# An antibody Fv against a PqqD family chaperone

The binder covered a largely helical, acid-rich surface of a lasso peptide biosynthesis PqqD family chaperone from Paenibacillus. Every structure and outcome below was computed, so shifts in binding are predictions that were never measured.

Target sequence: MAANTAITSTDKIIQAQGGLVTDMDGEKVMMSITNGKYYSLGEVGSRIWELAASPVSMEDIVSALLQEYEVDPAACRTEVAMFLEQLRREGLIHVAPAERL

Starting antibody: VH: DVQLQESGPSLVKPSQTLSLTCSVTGDLVTSNSWSWIRKFPGNRLEYMGYVTVRGKAHYNPSLKSRISITRDTSKNQYYLDLNSVTTEDTATYYCANLIRYYWGQGTLVTVSA VL: DIVLTQSPATLSVTPGNSVSLSCRASQSVDHYLHWYQQKSHESPRLLIKYASTLFSGIPSRFRGRGRGTRFRLSINSVETEDFGMYFCQQNYNKQRTFGGGTKLEIK

Structure prediction before any mutation:
């Protein structure tokens, strides 16, 4: 049911509290305690995770990446959206409408 | 709560280097990008530059030969150095984060003989 | 370099009336255009982010629109606390340019 509701550009995203993160040879590896799965985060994925340590919108995440990396704006937005949906499906982030945070 | 506070001299002589500090509380200087902006007496705003989470700085081209933005992770601070100032550098200087929209209170720096 | 040109430079209005402020970019900034208000002796205050998204705590009488190179900030029924400077600012490229500003003053 929640999987059919796309994350909007203004929704607030924040890390869920049930994850463990460690560095392994310069890459962040994250385990969700809730679902017991491991996730390897690339450099950009790790940056997205760090931005979500406090409430942040998808547009703010994309804007930050455009300013910090050499990335194409359209591809960046698409890839961020796909990544955030994966994190939500795995229970690693919470998503709420902007006014609820 | 993230708070940004500018500190440094309020008066600098021409040809000297203007050096300002921004103290960050409530966030790690390594976890965000941090900016310097200034407001001239005529109410014009100028974006001076920023330093990213990767430690790379990006500068306004009009200032590129004179500006340096650096950070000190152990003190959780970032800095502005503006070389060879003139009276036209008299302005209120702000530190800011433009990802989360936090601003310092601003500090007026007057460049005068 | 992206140049943001704001017009008019000064806009006089009687409280209760509505106004529209213009910002034109020399090249497309898509929707990465923000609007700030700055009153005397205050830090800039974000009003609108990403051309049309109202920032938290900002009254709904403020509205932004536009995309690409042409943007407008509208203020319905201007209140006395709305007088001051208004700036557009782009985060499309690493220059993060400000416009020259519009002064909103009482008529």

Residues are numbered sequentially along each chain, not by an antibody scheme. The covered surface centred on the target helix from Glu59 to Glu68, flanked by a second helix bearing Glu43, Arg47 and Leu51. Each mutant was compared with the parent, the best design up to that point.

## The acidic patch and its surroundings

Light-chain His31Asn with Tyr50Arg sharply reduced predicted binding. In the parent, light-chain His31 hydrogen-bonded to target Glu59, while Tyr50 in CDR-L2 lay against target Glu59, Asp60 and Ser63 and hydrogen-bonded to the acidic pair. Arginine might seem suited to this patch, but it cannot reproduce a broad aromatic face. The mutant could not be placed reliably on the target, and the two changes were not separated.

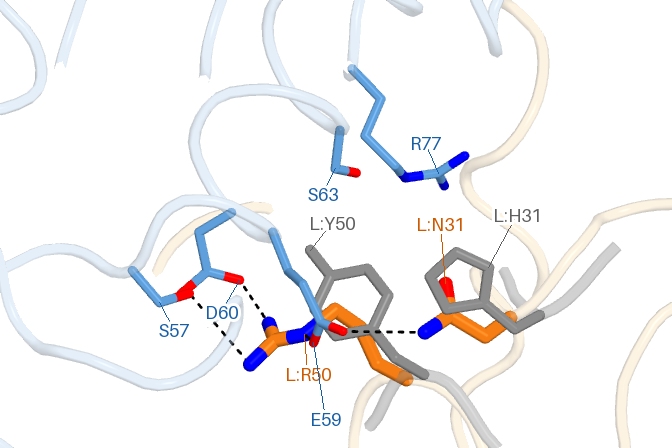
Light-chain Tyr50Arg and His31Asn near target Glu59, Asp60 and Ser63, with old side chains gray, new ones orange and target residues blue. Each close-up shows one of several predicted models, with close polar atoms joined by dashes; the text counts only contacts that most of the models share.

A mutant combining heavy-chain Ser31Thr and Tyr101Ala with light-chain Tyr50Glu scored far below the parent and gave no dependable model of the complex. Heavy-chain Ser31 had bonded to target Arg47 through its backbone, which threonine could in principle also do. The other changes removed both tyrosines that hydrogen-bonded to target Asp60 and put a negative charge beside it, a likelier explanation.

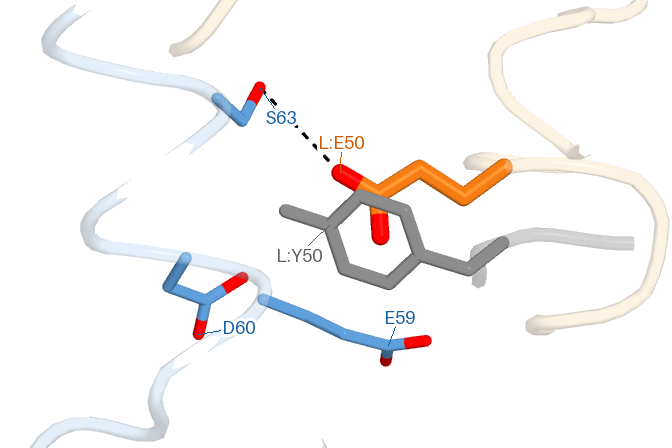
Light-chain Tyr50Glu beside target Glu59, Asp60 and Ser63.

With heavy-chain Ser33Pro and light-chain Thr53Ser, computed binding went down steeply, and the binding position was again uncertain. Light-chain Thr53 had only grazed target Thr10 and Glu59, whereas heavy-chain Ser33 had hydrogen-bonded to target Glu68. Proline cannot donate that bond and may also have distorted CDR-H1.

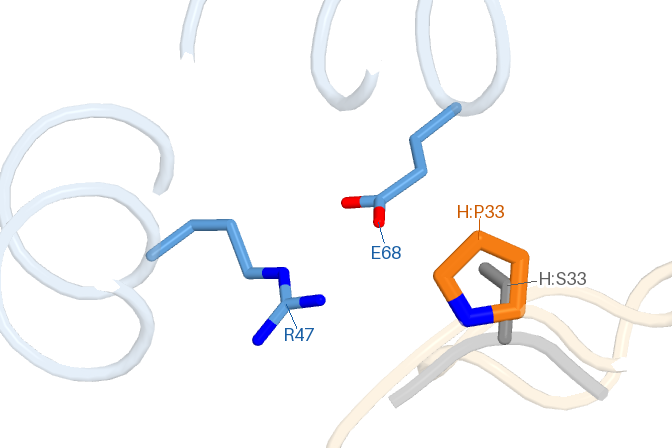
Heavy-chain Ser33Pro near target Arg47 and Glu68.

Heavy-chain Arg100Met with light-chain Tyr50Asp and Asn93His came out behind in the prediction, with the antibody bound in a different position. Heavy-chain Arg100 had hydrogen-bonded to target Ser54 and the backbone of Leu51 and Pro55, which methionine cannot imitate. Neither it nor the new aspartate kept a lasting contact. Light-chain His93 only brushed target Asp72 and Pro73, where asparagine had made a backbone bond to Gln67.

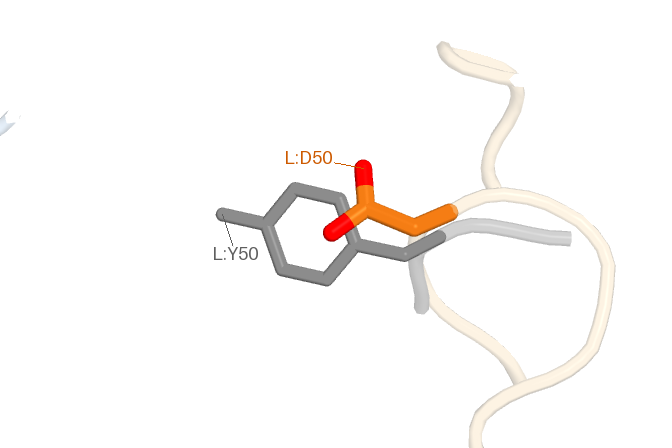
Light-chain Tyr50Asp, with the old binder laid onto the new pose and no target residue close enough to draw.

## The light-chain rim

Light-chain Tyr92Leu improved predicted binding. The tyrosine in CDR-L3 had made only glancing contact with target Gln67 and Pro73, but leucine rested against Pro73. The smaller aliphatic side chain probably fitted the nonpolar proline ring better. This mutant became the parent.

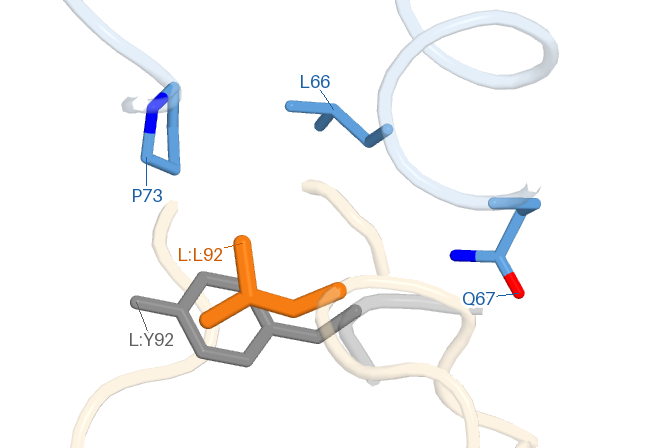
Light-chain Tyr92Leu near target Leu66, Gln67 and Pro73.

The predicted effect of light-chain Phe55His with Gln95Leu was positive, and both changes were carried forward. Neither position touched the target consistently before or after, so direct contacts did not explain the gain. Elsewhere, heavy-chain Tyr47 gained a hydrogen bond to target Gln67, and heavy-chain Ile99 and light-chain Thr53 settled against target Ser63 and Thr10, respectively. Heavy-chain Ser33 lost its bond to target Glu68, and light-chain Tyr32 and Tyr50 lost some packing.

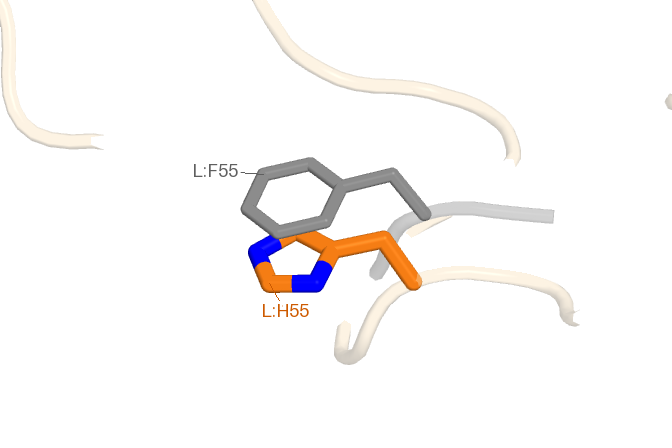
Light-chain Phe55His, with no target residue close enough to draw.

## The central helix and target Arg47

Heavy-chain Asn32Asp with light-chain Asn91Ala left predicted binding essentially unchanged, and the parent was retained. Where asparagine had skimmed target Arg47 and Leu51, aspartate formed a salt bridge with Arg47 but also sat near the like charge of Glu68. The alanine gave up a hydrogen bond that light-chain Asn91 had been making to target Ser63. Gains and losses may have cancelled.

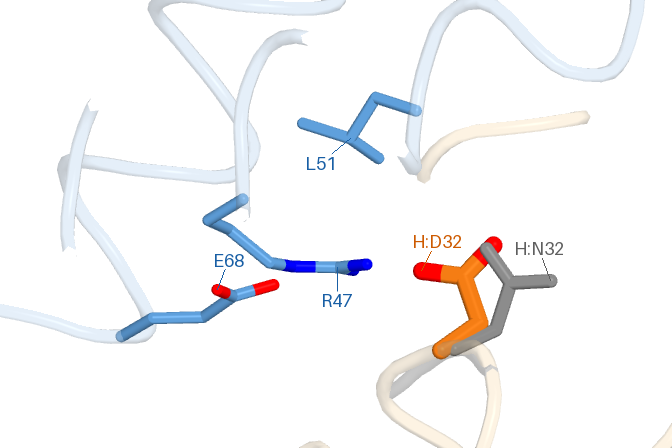
Heavy-chain Asn32Asp among target Arg47, Leu51 and Glu68.

Heavy-chain Ser33Ile and Val53Pro, together with light-chain Asn91Ala, scored above the parent, and all three were kept. The serine had by now been making little contact, whereas isoleucine lay across target Ala64, Gln67 and Glu68. Proline preserved the valine's packing against target Arg47 and Glu68. The alanine again gave up the bond to target Ser63, while light-chain Arg96 gained one to Gln67. Better nonpolar coverage of the helix by isoleucine was a plausible cause, though it was not isolated.

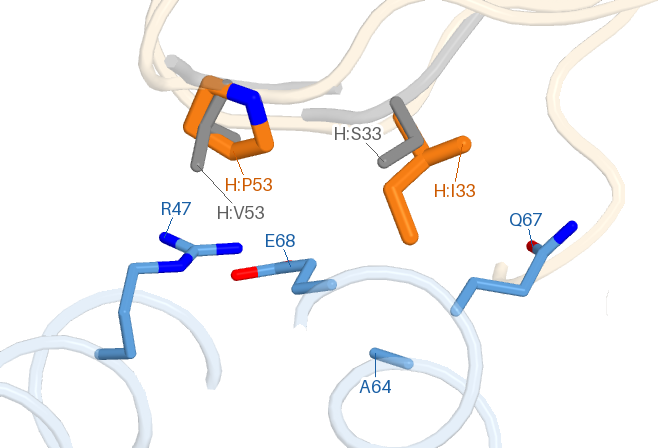
Heavy-chain Ser33Ile and Val53Pro with target Arg47, Ala64, Gln67 and Glu68.

Computed binding went down with heavy-chain Ile33Val, Thr52Gly and Ile99Leu. The shorter valine no longer reached target Ala64, and glycine lost the threonine's contact with target Glu68. Leucine, branched differently from isoleucine, kept target Ala64 but lost Asp60 and Ser63. Each change thinned the packing on the helix, and new contacts elsewhere evidently did not compensate.

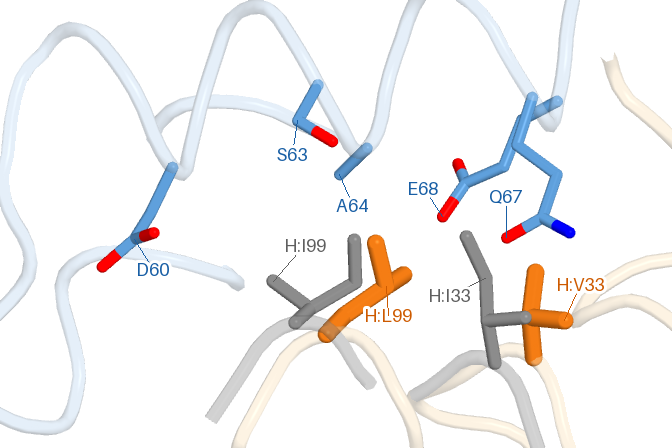
Heavy-chain Ile99Leu and Ile33Val along target Asp60, Ser63, Ala64, Gln67 and Glu68.

Heavy-chain Asn32Asp on its own scored level with the parent and was not adopted. Both side chains merely brushed target Leu51, and the earlier salt bridge to Arg47 did not form, so the added charge had no partner.

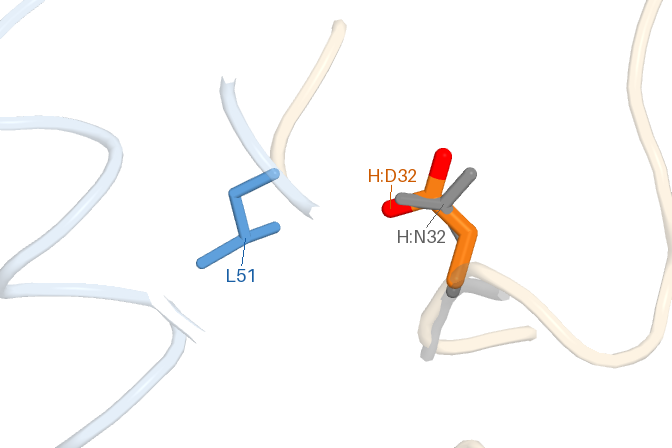
Heavy-chain Asn32Asp beside target Leu51.

## The edges of the interface

Heavy-chain His58Val had a neutral predicted effect. The histidine in CDR-H2 had lightly touched target Gln67, and valine made no persistent contact. Heavy-chain Ser31 also lost its backbone bond to target Arg47, with no evident cost. The parent stayed.

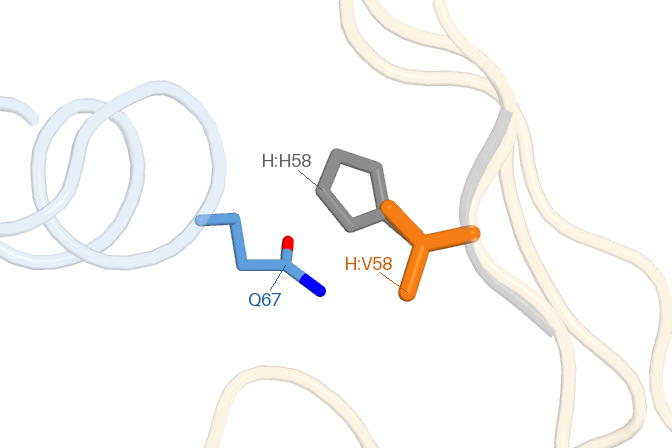
Heavy-chain His58Val near target Gln67.

Predicted binding was about the same after light-chain His31Tyr, which was not retained. Tyrosine still lay against target Glu59 but hydrogen-bonded to Arg77 instead of Glu59, while light-chain Tyr50 lost a bond to the target Asp60 backbone. This looked like a roughly even exchange of polar contacts.

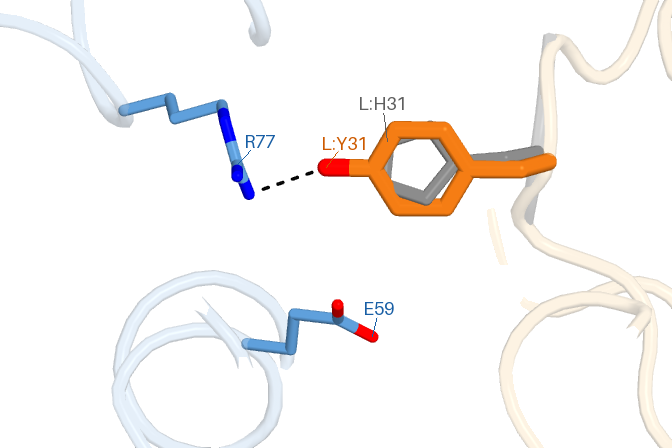
Light-chain His31Tyr with target Glu59 and Arg77.

Heavy-chain Ser31Val came out even with the parent in the prediction and was set aside. The hydrogen bond to target Arg47 came from the binder's backbone, so it survived the switch to a nonpolar side chain.

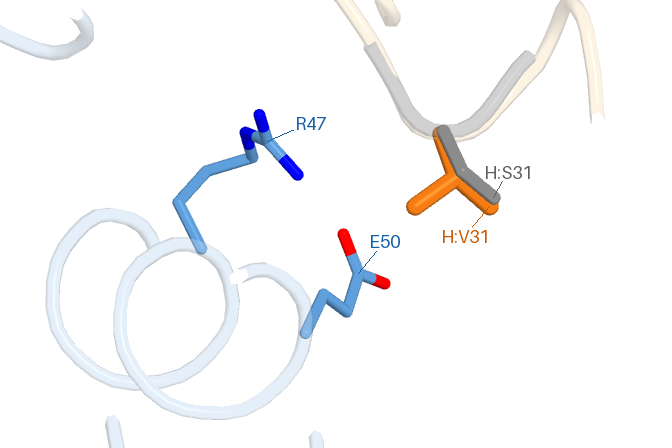
Heavy-chain Ser31Val near target Arg47 and Glu50.

Computed binding held steady with heavy-chain His58Gln, and the parent again stayed. Like valine, glutamine lost the faint contact with target Gln67, suggesting that this position contributed little.

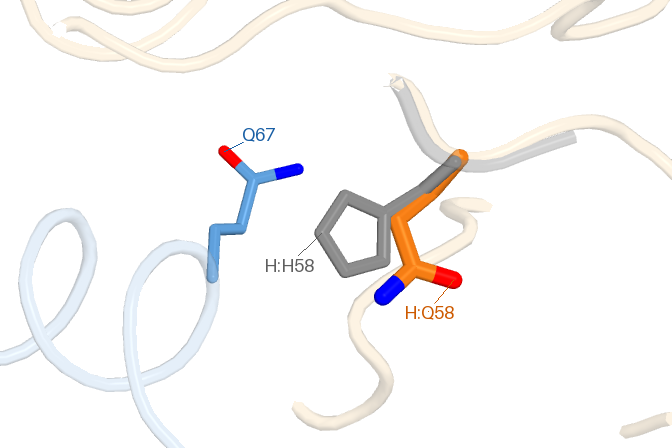
Heavy-chain His58Gln near target Gln67.

## Around target Leu66 and Gln67

Heavy-chain Ile33Phe and Tyr101Glu with light-chain Tyr32Gly had a strongly negative predicted effect, and no reliable complex emerged. Phenylalanine may have been too bulky for the isoleucine's site on target Ala64, Gln67 and Glu68. Glutamate replaced a hydrogen-bonding partner of target Asp60 with a like charge, and glycine removed the ring that covered target Leu66. Any of these could have contributed.

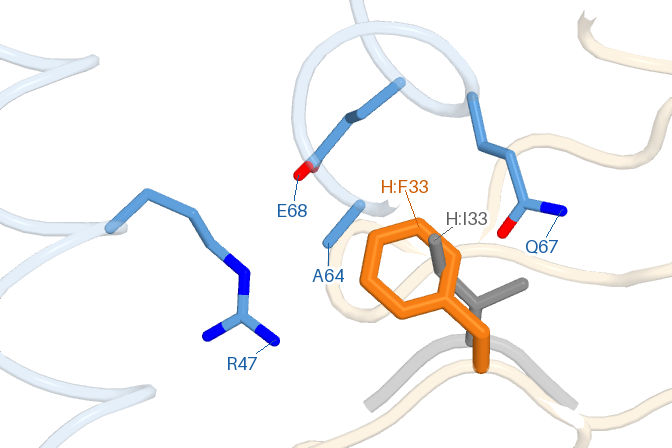
Heavy-chain Ile33Phe near target Arg47, Ala64, Gln67 and Glu68.

Heavy-chain Tyr50Leu alone greatly reduced predicted binding. This CDR-H2 tyrosine had lain against target Gln67 and hydrogen-bonded to its backbone, whereas leucine, lacking both ring and hydroxyl, hardly reached it. Bonds from heavy-chain Tyr47 and light-chain Tyr50 and Lys94 were also lost, suggesting that the tyrosine helped seat the wider interface.

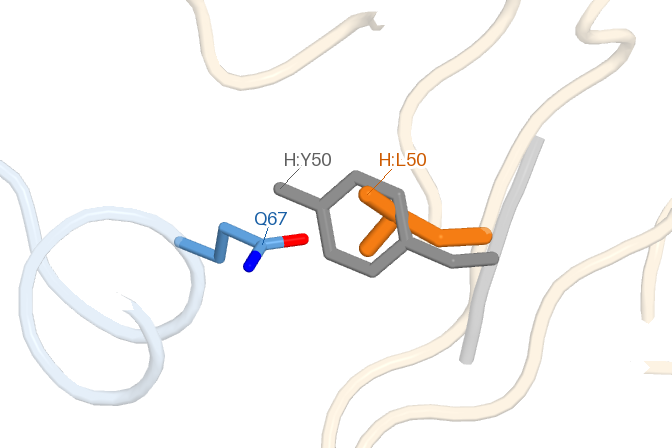
Heavy-chain Tyr50Leu beside target Gln67.

## What the target wants from a binder

The best design carried heavy-chain Ser33Ile and Val53Pro and light-chain Phe55His, Asn91Ala, Tyr92Leu and Gln95Leu. It scored far above the starting antibody in predicted binding, although its interface was modelled with only moderate confidence.

Final antibody: VH: DVQLQESGPSLVKPSQTLSLTCSVTGDLVTSNIWSWIRKFPGNRLEYMGYVTPRGKAHYNPSLKSRISITRDTSKNQYYLDLNSVTTEDTATYYCANLIRYYWGQGTLVTVSA VL: DIVLTQSPATLSVTPGNSVSLSCRASQSVDHYLHWYQQKSHESPRLLIKYASTLHSGIPSRFRGRGRGTRFRLSINSVETEDFGMYFCQQALNKLRTFGGGTKLEIK

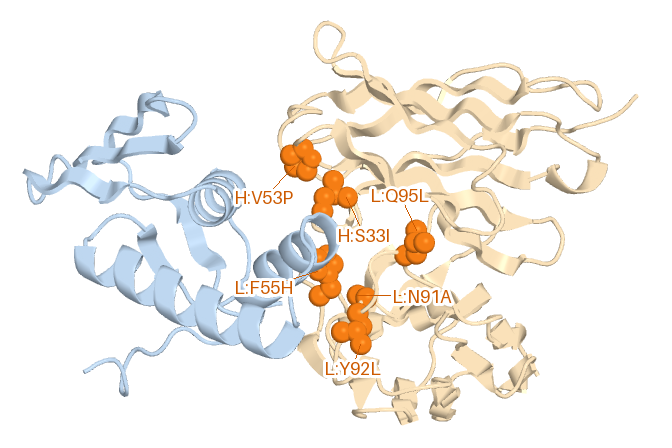
The whole final complex, with the target pale blue, the binder pale orange and side chains that differ from the start as orange spheres.

The predictions favored a close hold on target Gln67, with tyrosine at heavy-chain position 50 supported by heavy-chain Tyr47 and light-chain Lys94 and Arg96. They also favored aliphatic side chains of matching shape: leucine at light-chain 92 against target Pro73 and, on evidence from combined changes only, isoleucines at heavy-chain 33 and 99 over target Ala64.

At target Glu59 and Asp60, the preferred designs kept light-chain Tyr50 and heavy-chain Tyr101, which offered both packing and hydrogen bonds. They also kept heavy-chain Arg100 bonded to the target backbone, and salt bridges from heavy-chain Arg54, light-chain Lys49 and light-chain Lys94 to target Glu43, Asp60 and Glu70, respectively, though none was tested alone. Heavy-chain positions 31, 32 and 58 and light-chain 31 tolerated the single changes tried, without predicted gain.

The predictions argued most directly against replacing heavy-chain Tyr50 with leucine. With less certainty, because other changes came alongside, they disfavored proline or phenylalanine at heavy-chain 33, thinner packing on the central helix, and a charge of either sign in place of light-chain Tyr50 at the acidic patch.